Researcher: An antibody facing a helical surface of glutamates, arginines and small nonpolar side chains has a chemical problem: charged groups give up water reluctantly, and small side chains offer little to grip. That is the site here, on the probable D-xylose utilization operon transcriptional repressor (gntR) of Paenarthrobacter nicotinovorans.

The target sequence is MDATSKRLTRTTVASQVRDFIVMEIAQGRLPLGAPVREMEIAAQLGTSQTPVREAFRELAALGLLESRIHVGTRVRQLAEKDLVEAVPIRSALEGIAGRLAANNYHKHAEEVRGSFEAMKEVAEGGDRRVFAAASTTFHRSVVRAAENASLLRAWNALGIEVMTILAMASSDIPLDDAAESHRPIVDALEAGDPELAEHALTHHVAAYLPATAHSNGGVDAAVQAS

The starting antibody Fv is VH: EVQLVESGGGLVQPGGSLKLSCAASGFTFSGYAMNWVRQAPGKGLEWVARIRSKANSYATYYADSVKDRFTISRDDSKNTAYLQMNNLKTEDTAVYYCARVPYKYLSHFDYWGQGTLVTVSS VL: QTVVTQEPSLTVSPGGTVTLTCGSSTGAVTDSYYPNWVQQKPGQAPRGLIGDTYNKHSGTPARFSGSLLGGKAALTLSGVQPEDEAEYYCLLYYGGAWVFGGGTKLTVL

This is the structural model for those sequences.
């Protein structure tokens, strides 16, 4: 069976539809909780319903859309609330991770430095979804370097890739600049400086608050980091 | 309602300096990245420099052709962006436009000024 | 080194359909290049038409649409009007810098 090979070898209309919907959600043009209709998206993008349906399924798996039998598909309301509530928690967890990882960095240097360099390479390719995955891999490598299984489990539960997608889509930061913004984290870890690493991660993660959270009045110091 | 008005252009000899201003009105200036774009006579558009919003620490970016000679800056209290141009060369002769980009993404050079002419000639 | 390529000129009859393209020397153009389209009529300042690949500026006529097509950004005019005769620039983002294409002169005959 060669379905995986077909998917990996070409960009699909479905992936373009998916990226469009993510951007509309992140920019607030498609409100959280709003219904999302296959025919309207297909008409707007000049495509058939088949790739739109596939994009909806992918976005539901990512937690951005929800479908209810006999009700239809809508932007997940709970996903926004989880993101707004999760940023301070993620910031605290990754701050702790940075402090701990600074003492263990020599054992994890290849993974952490390698994921940072991979993120910079992906940024040159220009795909924000691919960048979000690379950024998530970098942050996971730092959390692994903390050598605290309970911390890693808590971190994994926060839906980090979704959060990163929304943060990248809601910022005017270019991908090269977004990648470079991780350098202070790497520098602090290489210096073995726990307080600097904690500070770098705490402030960096705070920048993931989506633009739609600003309209709800829940903005904190996180909006100032970039 | 949105307006961008460039000023400060003029005739200058090679090696000279000029400072351009872009006065903005009709929007919350501090939330937008501001750009300078130039057009040499009879030629196409060339991006020159960008300065980001306060939320992005006023980060600056330059085209290679002007790096180290030009400095972009802004004063949010005056709703004004600036372009300090030093060591001017004849190839810097152009109409200089300012343009804004919306806060949330690099999506639109949506509003442009009318431009100010800089002529570098002996 | 980085070059953004556009057709130097195109001609279309009033009411016709034309597609302008915008390619990058670095490879296929994606949304992450933030493709923008700018119109400039003779003797006038440029104005933004489309940004972020698809998104129309306020006041952009409905006959303009943006897309990605065959690894390039594309601007399609359906039902071209005489007043659409202008120069059209695309512009792409490359990690800190914007790069304009050479422009396409659209003639409406």
């Amino acid at each position: 069976m060669d379905a995986t090979s077909k998917r990996l070898t070409r960009t699909t209309v479905a992936s373009q539809v998916r990226d469009f919907i993510v951007m509309e959600i992140a920019q607030g043009r498609l409100p959280l909780g709003a219904p999302v209709r296959e025919m309207e998206i297909a008409a707007q993008l000049g495509t058939s319903q088949t790739p739109v349906r596939e994009a909806f399924r992918e976005l539901a798996a990512l937690g951005l859309l929800e479908s209810r039998i006999h009700v239809g598909t809508r932007v997940r309301q709970l996903a926004e609330k989880d993101l707004v509530e999760a940023v301070p928690i993620r910031s605290a967890l990754e701050g702790i991770a940075g402090r701990l990882a600074a003492n263990n960095y020599h054992k994890h240097a290849e993974e952490v430095r390698g994921s940072f360099e991979a993120m910079k390479e992906v940024a040159e390719g220009g795909d924000r979804r691919v960048f979000a995955a690379a950024s998530t891999t970098f942050h996971r490598s730092v959390v692994r370097a903390a050598e605290n299984a309970s911390l890693l489990r808590a971190w994994n539960a926060l839906g980090i890739e979704v959060m990163t997608i929304l943060a990248m889509a809601s910022s005017d930061i270019p991908l090269d600049d977004a990648a470079e913004s991780h350098r202070p984290i790497v520098d602090a870890l290489e210096a073995g400086d726990p307080e600097l690493a904690e500070h770098a991660l705490t402030h960096h993660v705070a920048a993931y608050l989506p633009a739609t959270a600003h309209s709800n009045g829940g903005v904190d110091a996180a909006v100032q980091a970039s | 309602e949105v307006q961008l008005v460039e000023s400060g252009g003029g005739l200058v000899q090679p090696g000279g300096s000029l400072k351009l201003s872009c006065a903005a009105s009709g929007f919350t200036f501090s939330g937008y990245a501001m750009n300078w774009v130039r057009q040499a006579p009879g030629k196409g558009l060339e991006w020159v420099a960008r300065i980001r919003s306060k939320a992005n620490s006023y980060a600056t970016y330059y085209a290679d052709s002007v790096k180290d000679r030009f400095t972009i800056s802004r004063d949010d209290s005056k709703n004004t962006a600036y372009l300090q141009m030093n060591n001017l060369k004849t190839e810097d002769t152009a109409v200089y436009y300012c343009a804004r980009v919306p806060y949330k993404y690099l999506s639109h050079f949506d509003y442009w000024g009318q431009g100010t002419l800089v002529t570098v000639s002996s | 080194q980085t070059v953004v390529t556009q057709e130097p000129s195109l001609t279309v009859s009033p009411g016709g359909t034309v597609t302008l393209t915008c390619g990058s020397s670095t490879g296929a153009v994606t949304d992450s290049y933030y493709p923008n389209w700018v119109q400039q009529k003779p003797g006038q300042a440029p104005r933004g038409l489309i940004g972020d690949t698809y998104n129309k500026h306020s006041g952009t006529p409905a006959r303009f649409s943006g897309s990605l097509l065959g690894g390039k950004a594309a601007l399609t005019l359906s039902g071209v009007q005489p007043e659409d005769e202008a120069e059209y620039y695309c512009l792409l983002y490359y990690g800190g810098a914007w790069v304009f294409g050479g422009g396409t002169k659209l003639t409406v005959l």

Modeller: All structures and outcomes here are computed, not measured, with each swap judged by how a structure prediction model rates the interface. Numbering is sequential along each chain. Antibody residues carry HC or LC, for heavy or light chain, and the rest belong to the target.

Researcher: What does HC L106→F do in CDR-H3?

Modeller: Predicted binding stays just as poor. The model cannot place either antibody reliably, so no contacts are available for judging the larger ring. The starting design remains the current lead.

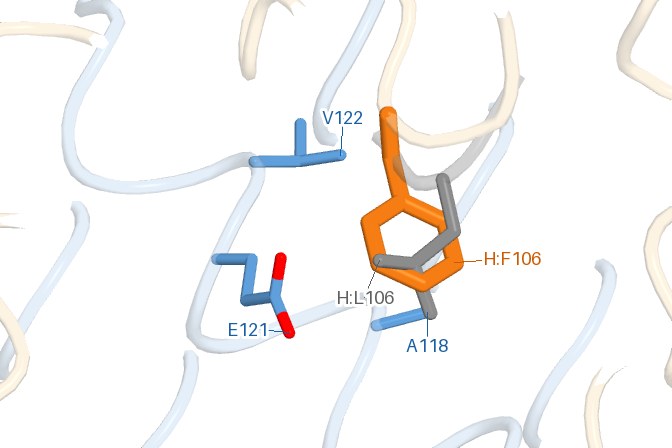
HC L106→F near target A118, E121 and V122, with the old binder overlaid on the new pose, the old side chain gray, the new one orange and target residues blue. The close-ups each come from a single predicted structure, whose polar contacts are dashed; the text follows the consensus of the predictions, so the two can differ.

Researcher: And reversing a charge in CDR-L1, with LC D31→K?

Modeller: By the model, this mutant is no more likely to bind. It also lacks a dependable pose, which leaves the preferred charge an open question, and the swap is dropped.

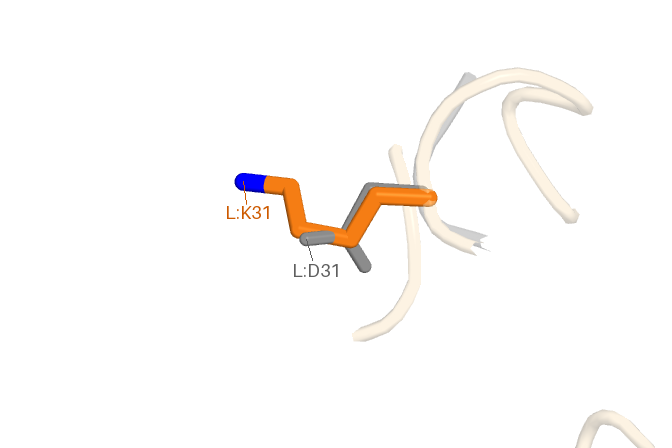
LC D31→K in overlay, with no target residue close enough to draw.

Researcher: What about HC A59→D in CDR-H2 with HC S107→L in CDR-H3?

Modeller: Predicted affinity rises sharply, and this becomes the current lead. A defined pose appears, with HC L107 against target A118 and E121, while HC D59 makes no consistent contact. Leucine plausibly suits the alanine methyl and the glutamate's hydrocarbon stem, though the two swaps arrive together and neither earns sole credit.

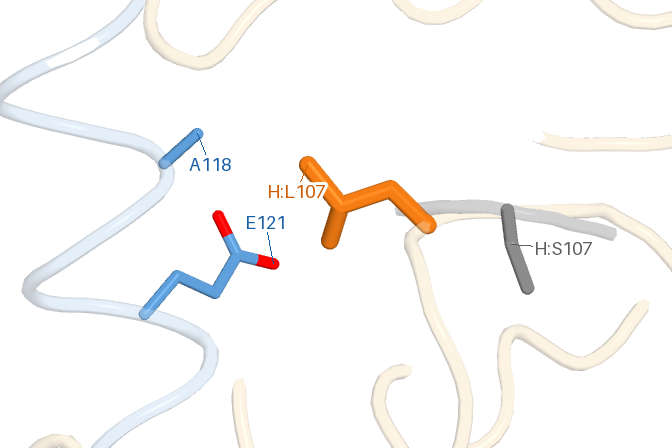
HC S107→L in overlay, beside target A118 and E121.

Researcher: Suppose HC A55→R and HC Y105→I are combined with LC D31→Q and LC S32→K.

Modeller: That is predicted to impair binding severely, so none is kept. In the current lead, LC D31 forms salt bridges with target R140 and R144 and a hydrogen bond to T137, while LC S32 hydrogen-bonds to E111 and R144. HC A55 rests on E124, and HC Y105 grazes V130. The mutant has no reliable pose. Removing an acid and adding lysine beside those arginines is a plausible cause, but the HC swaps may contribute.

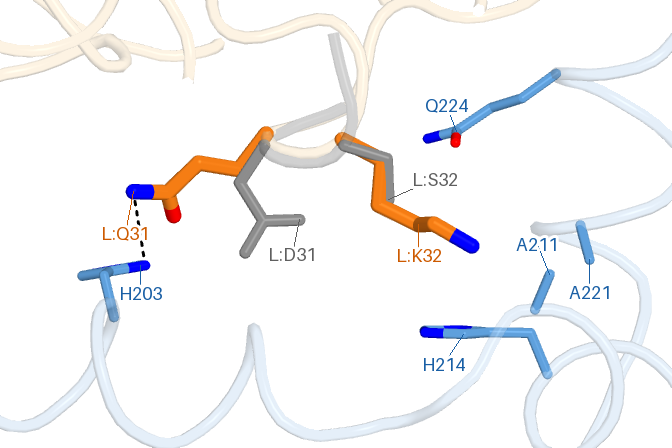
LC S32→K and LC D31→Q in overlay, with target H203, A211, H214, A221 and Q224.

Researcher: How do HC K104→Y, HC Y105→V and HC L107→D fare alongside LC Y93→H and LC Y94→K in CDR-L3?

Modeller: The mutant is expected to be a far weaker binder, and the current lead stands. Beforehand, HC K104 and HC Y105 only brush the target. HC L107 and LC Y93 both lie against A118, LC Y93 hydrogen-bonds to E121, and LC Y94 leans on E110. Afterwards the pose is uncertain. Aspartate in place of leucine may repel E121, and losing the LC rings may cost packing, but these effects cannot be separated.

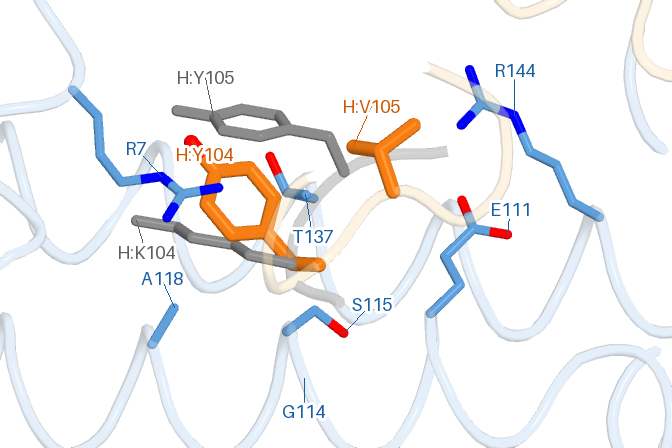
HC K104→Y and HC Y105→V in overlay, with target residues including E111, A118, T137 and R144.

Researcher: What happens with the reversions HC D59→A and HC L107→S, plus HC V101→R in CDR-H3 and LC D52→S and LC N55→D in CDR-L2?

Modeller: Predicted affinity rises slightly, and the whole set carries forward. HC S107 gives up the leucine's packing, but HC R101 now reaches target E121, which valine did not. Nearby, HC R52 gains a salt bridge to E124 as HC A55 leaves it, and HC L106 moves from V130 onto E121 and V122. LC position 55 trades a glancing contact with R29 for one with M23, while HC A59 and LC S52 have no stable partner. Arginines near the glutamates may offset the missing leucine.

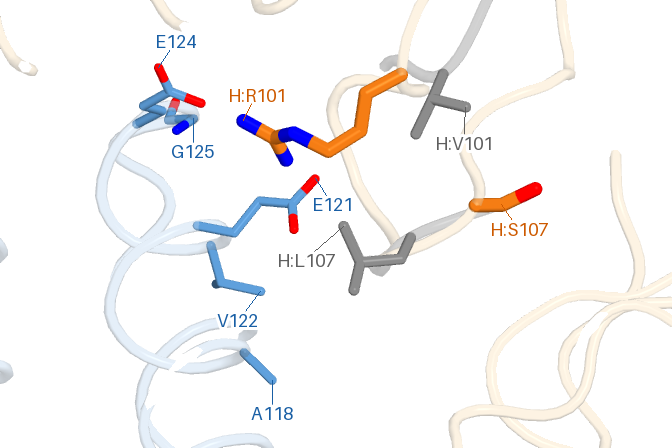
HC L107→S and HC V101→R, with target A118, E121, V122, E124 and G125.

Researcher: What about HC A55→K with LC D31→E?

Modeller: Predicted binding is about unchanged, and neither is adopted. HC K55 forms a salt bridge with target D176, which alanine scarcely reached. LC E31 keeps the bridges to R140 and R144 but loses the hydrogen bond to T137, and LC T30 and LC S32 lose theirs to R144. The longer acid seems tolerated, perhaps because the charge pairing survives.

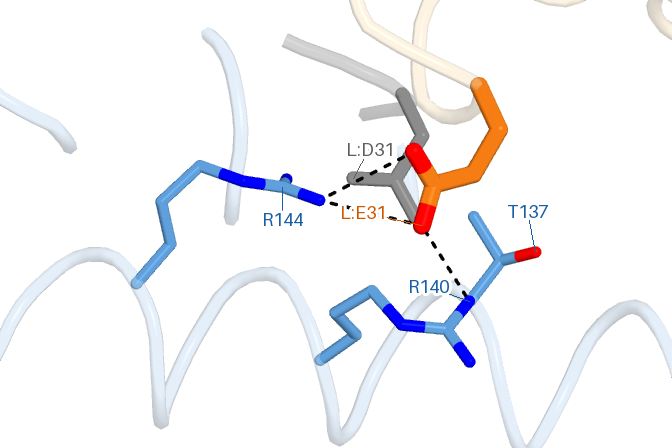
LC D31→E, with target T137, R140 and R144.

Researcher: And HC A55→K alone?

Modeller: Again predicted affinity holds level, so the current lead stays. The bridge to D176 forms, but HC R52 loses its bridge to E124 and HC L106 comes off E121. A new ion pair need not be a net gain when other contacts shift.

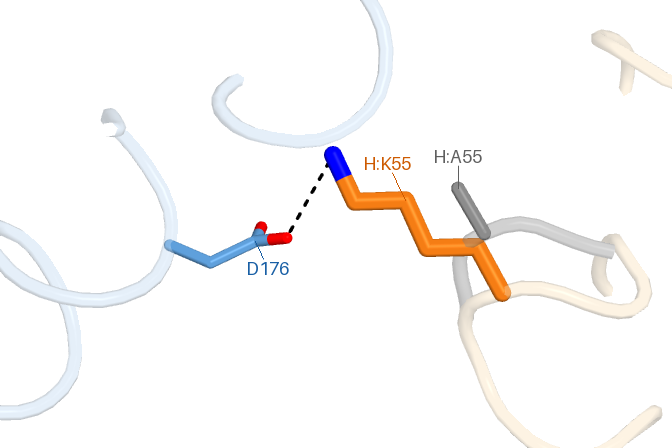
HC A55→K, with target D176.

Researcher: Within CDR-H3, what do HC P102→R and HC L106→F do together?

Modeller: They make binding much less likely, by the model, and are discarded. Neither residue at HC position 102 holds a target contact, and HC F106 covers A118, E121 and V122 as leucine did. Although HC R52 gains a bridge to E117, LC D31 loses its bridge to R140 and its hydrogen bond to T137, and LC T30 loses its bond to R144. Removing proline may reshape the loop and unseat the LC, though that swap is not isolated.

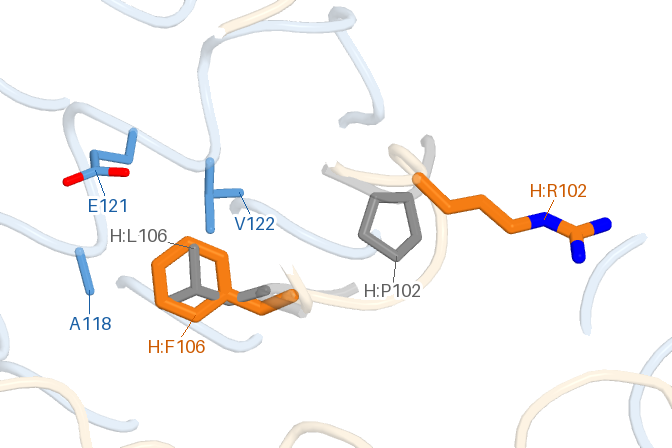
HC L106→F and HC P102→R in overlay, with target A118, E121 and V122.

Researcher: Take HC S57→R and HC A59→D in CDR-H2, with HC L106→F and HC S107→L.

Modeller: This mutant is expected to bind about as well as the current lead, which it does not replace. HC L107 takes over the patch of A118, E121 and V122, while HC F106 reaches Q27, V122, V130 and A134. The two CDR-H2 positions stay unengaged, and LC T30 loses its hydrogen bond to R144. The contacts do not clearly explain why broader packing brings no gain.

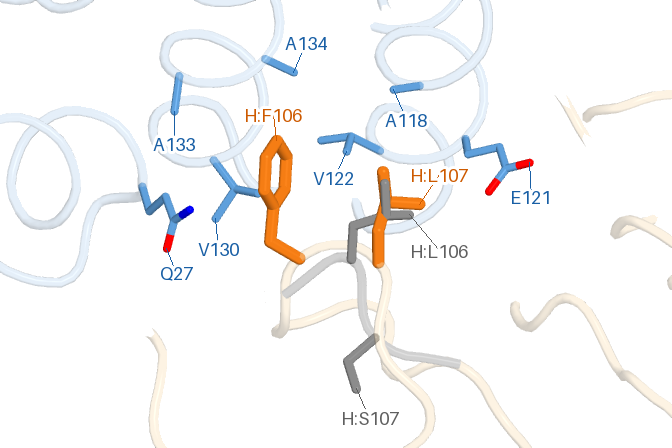
HC L106→F and HC S107→L in overlay, with target residues including Q27, A118, V122, V130 and A134.

Researcher: What if HC L106→F and HC S107→L come with HC K54→T in CDR-H2?

Modeller: That is predicted to improve binding, and the mutant becomes the current lead. HC F106 leaves the leucine's old patch for V130 and A133, HC L107 covers A118, and HC Y103 settles against G125. HC position 54 has no steady partner before or after. The hydrophobic pair may help by sharing the nonpolar surface while the LC bonds persist. Yet the previous mutant has the same pair without benefit, so the accompanying CDR-H2 residues appear to matter.

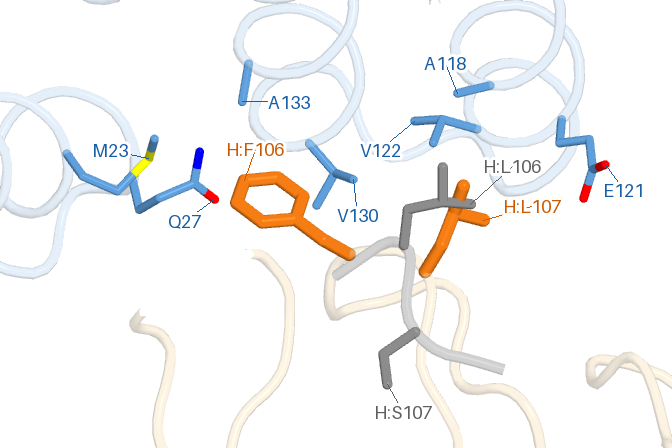
HC L106→F and HC S107→L, with target residues including A118, E121, V130 and A133.

Researcher: How does HC Y105→D fare in CDR-H3?

Modeller: Predicted affinity hardly moves, and tyrosine stays. Either side chain only skims V130, which suggests that the ring contributes little there.

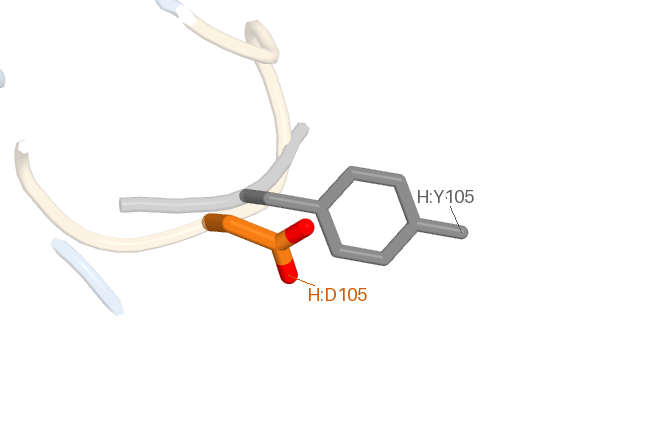
HC Y105→D, with no target residue close enough to draw.

Researcher: And LC N36→Y in CDR-L1 with the reversion LC D55→N?

Modeller: By the model, binding is about equally likely, so the current lead is retained. LC position 36 has no lasting contact in either form. LC N55 hydrogen-bonds to target R29 where aspartate grazed M23, while LC T30 loses packing on E111, perhaps an even exchange.

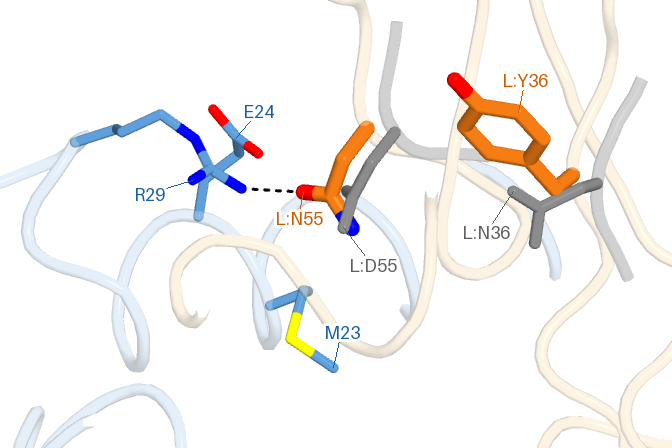
LC D55→N and LC N36→Y, with target M23, E24 and R29.

Researcher: What about HC Y105→E with LC K56→R in CDR-L2?

Modeller: Predicted affinity falls, and both swaps are left out. HC E105 still only skims V130, but LC R56 sits near the positive charge of target R29, where lysine had no regular contact. LC T26 and LC Y94 also lose packing on E110, and LC T30 on E111. Since aspartate is tolerated at HC position 105, repulsion from R29 is the likelier explanation, though it is unproven.

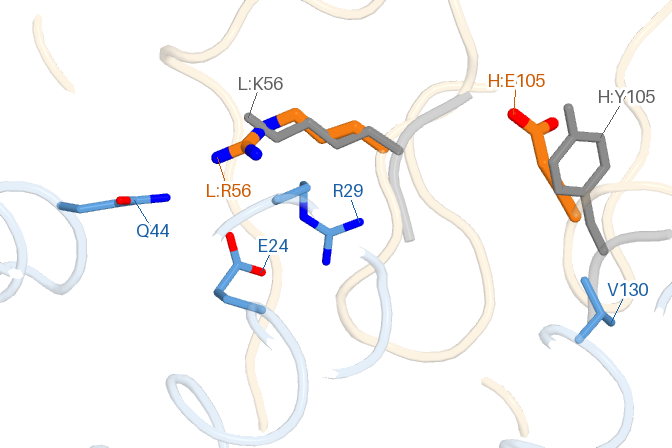
LC K56→R and HC Y105→E in overlay, with target E24, R29, Q44 and V130.

Researcher: Which design comes out best overall?

Modeller: The one carrying HC K54→T, HC V101→R, HC L106→F, HC S107→L, LC D52→S and LC N55→D. It is expected to be a far stronger binder than the start, although its modelled interface is only moderately confident.

Its sequence is VH: EVQLVESGGGLVQPGGSLKLSCAASGFTFSGYAMNWVRQAPGKGLEWVARIRSTANSYATYYADSVKDRFTISRDDSKNTAYLQMNNLKTEDTAVYYCARRPYKYFLHFDYWGQGTLVTVSS VL: QTVVTQEPSLTVSPGGTVTLTCGSSTGAVTDSYYPNWVQQKPGQAPRGLIGSTYDKHSGTPARFSGSLLGGKAALTLSGVQPEDEAEYYCLLYYGGAWVFGGGTKLTVL

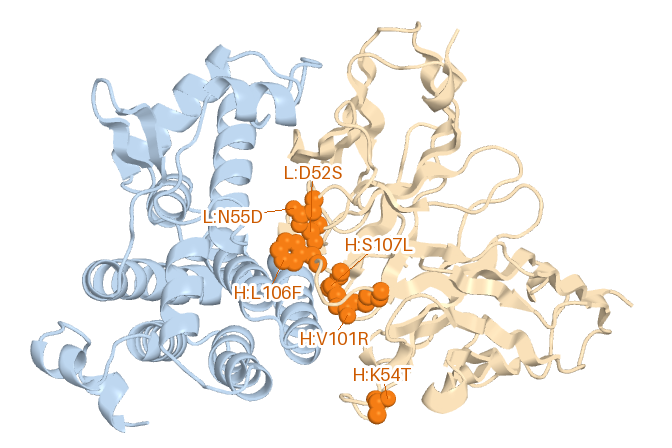
The whole final complex, with the target pale blue, the binder pale orange and side chains that differ from the start as orange spheres.

Researcher: So what does this target want from a binder?

Modeller: The predictions favor matched charges around a modest nonpolar patch. An acid at LC position 31 pairs with target R140 and R144, and aspartate there also bonds to T137. Small hydroxyl side chains at LC T30 and LC S32 bond to E111, while HC R50 and HC R52 pair with E121 and E124. For packing, the predictions favor HC L107 on A118 and, in the right context, HC F106 on V130 and A133, supported by LC Y34 and LC Y93 around A118 and LC Y94 on E110.

They disfavor combinations that neutralize LC D31 and put lysine beside it, make HC position 107 acidic while stripping the CDR-L3 tyrosines, replace HC P102 with arginine, or bring arginine near target R29. Each of those warnings comes from grouped swaps. Extra polar contacts at the rim, to D176 or R29, bring no predicted gain here, so preserving the central network takes priority.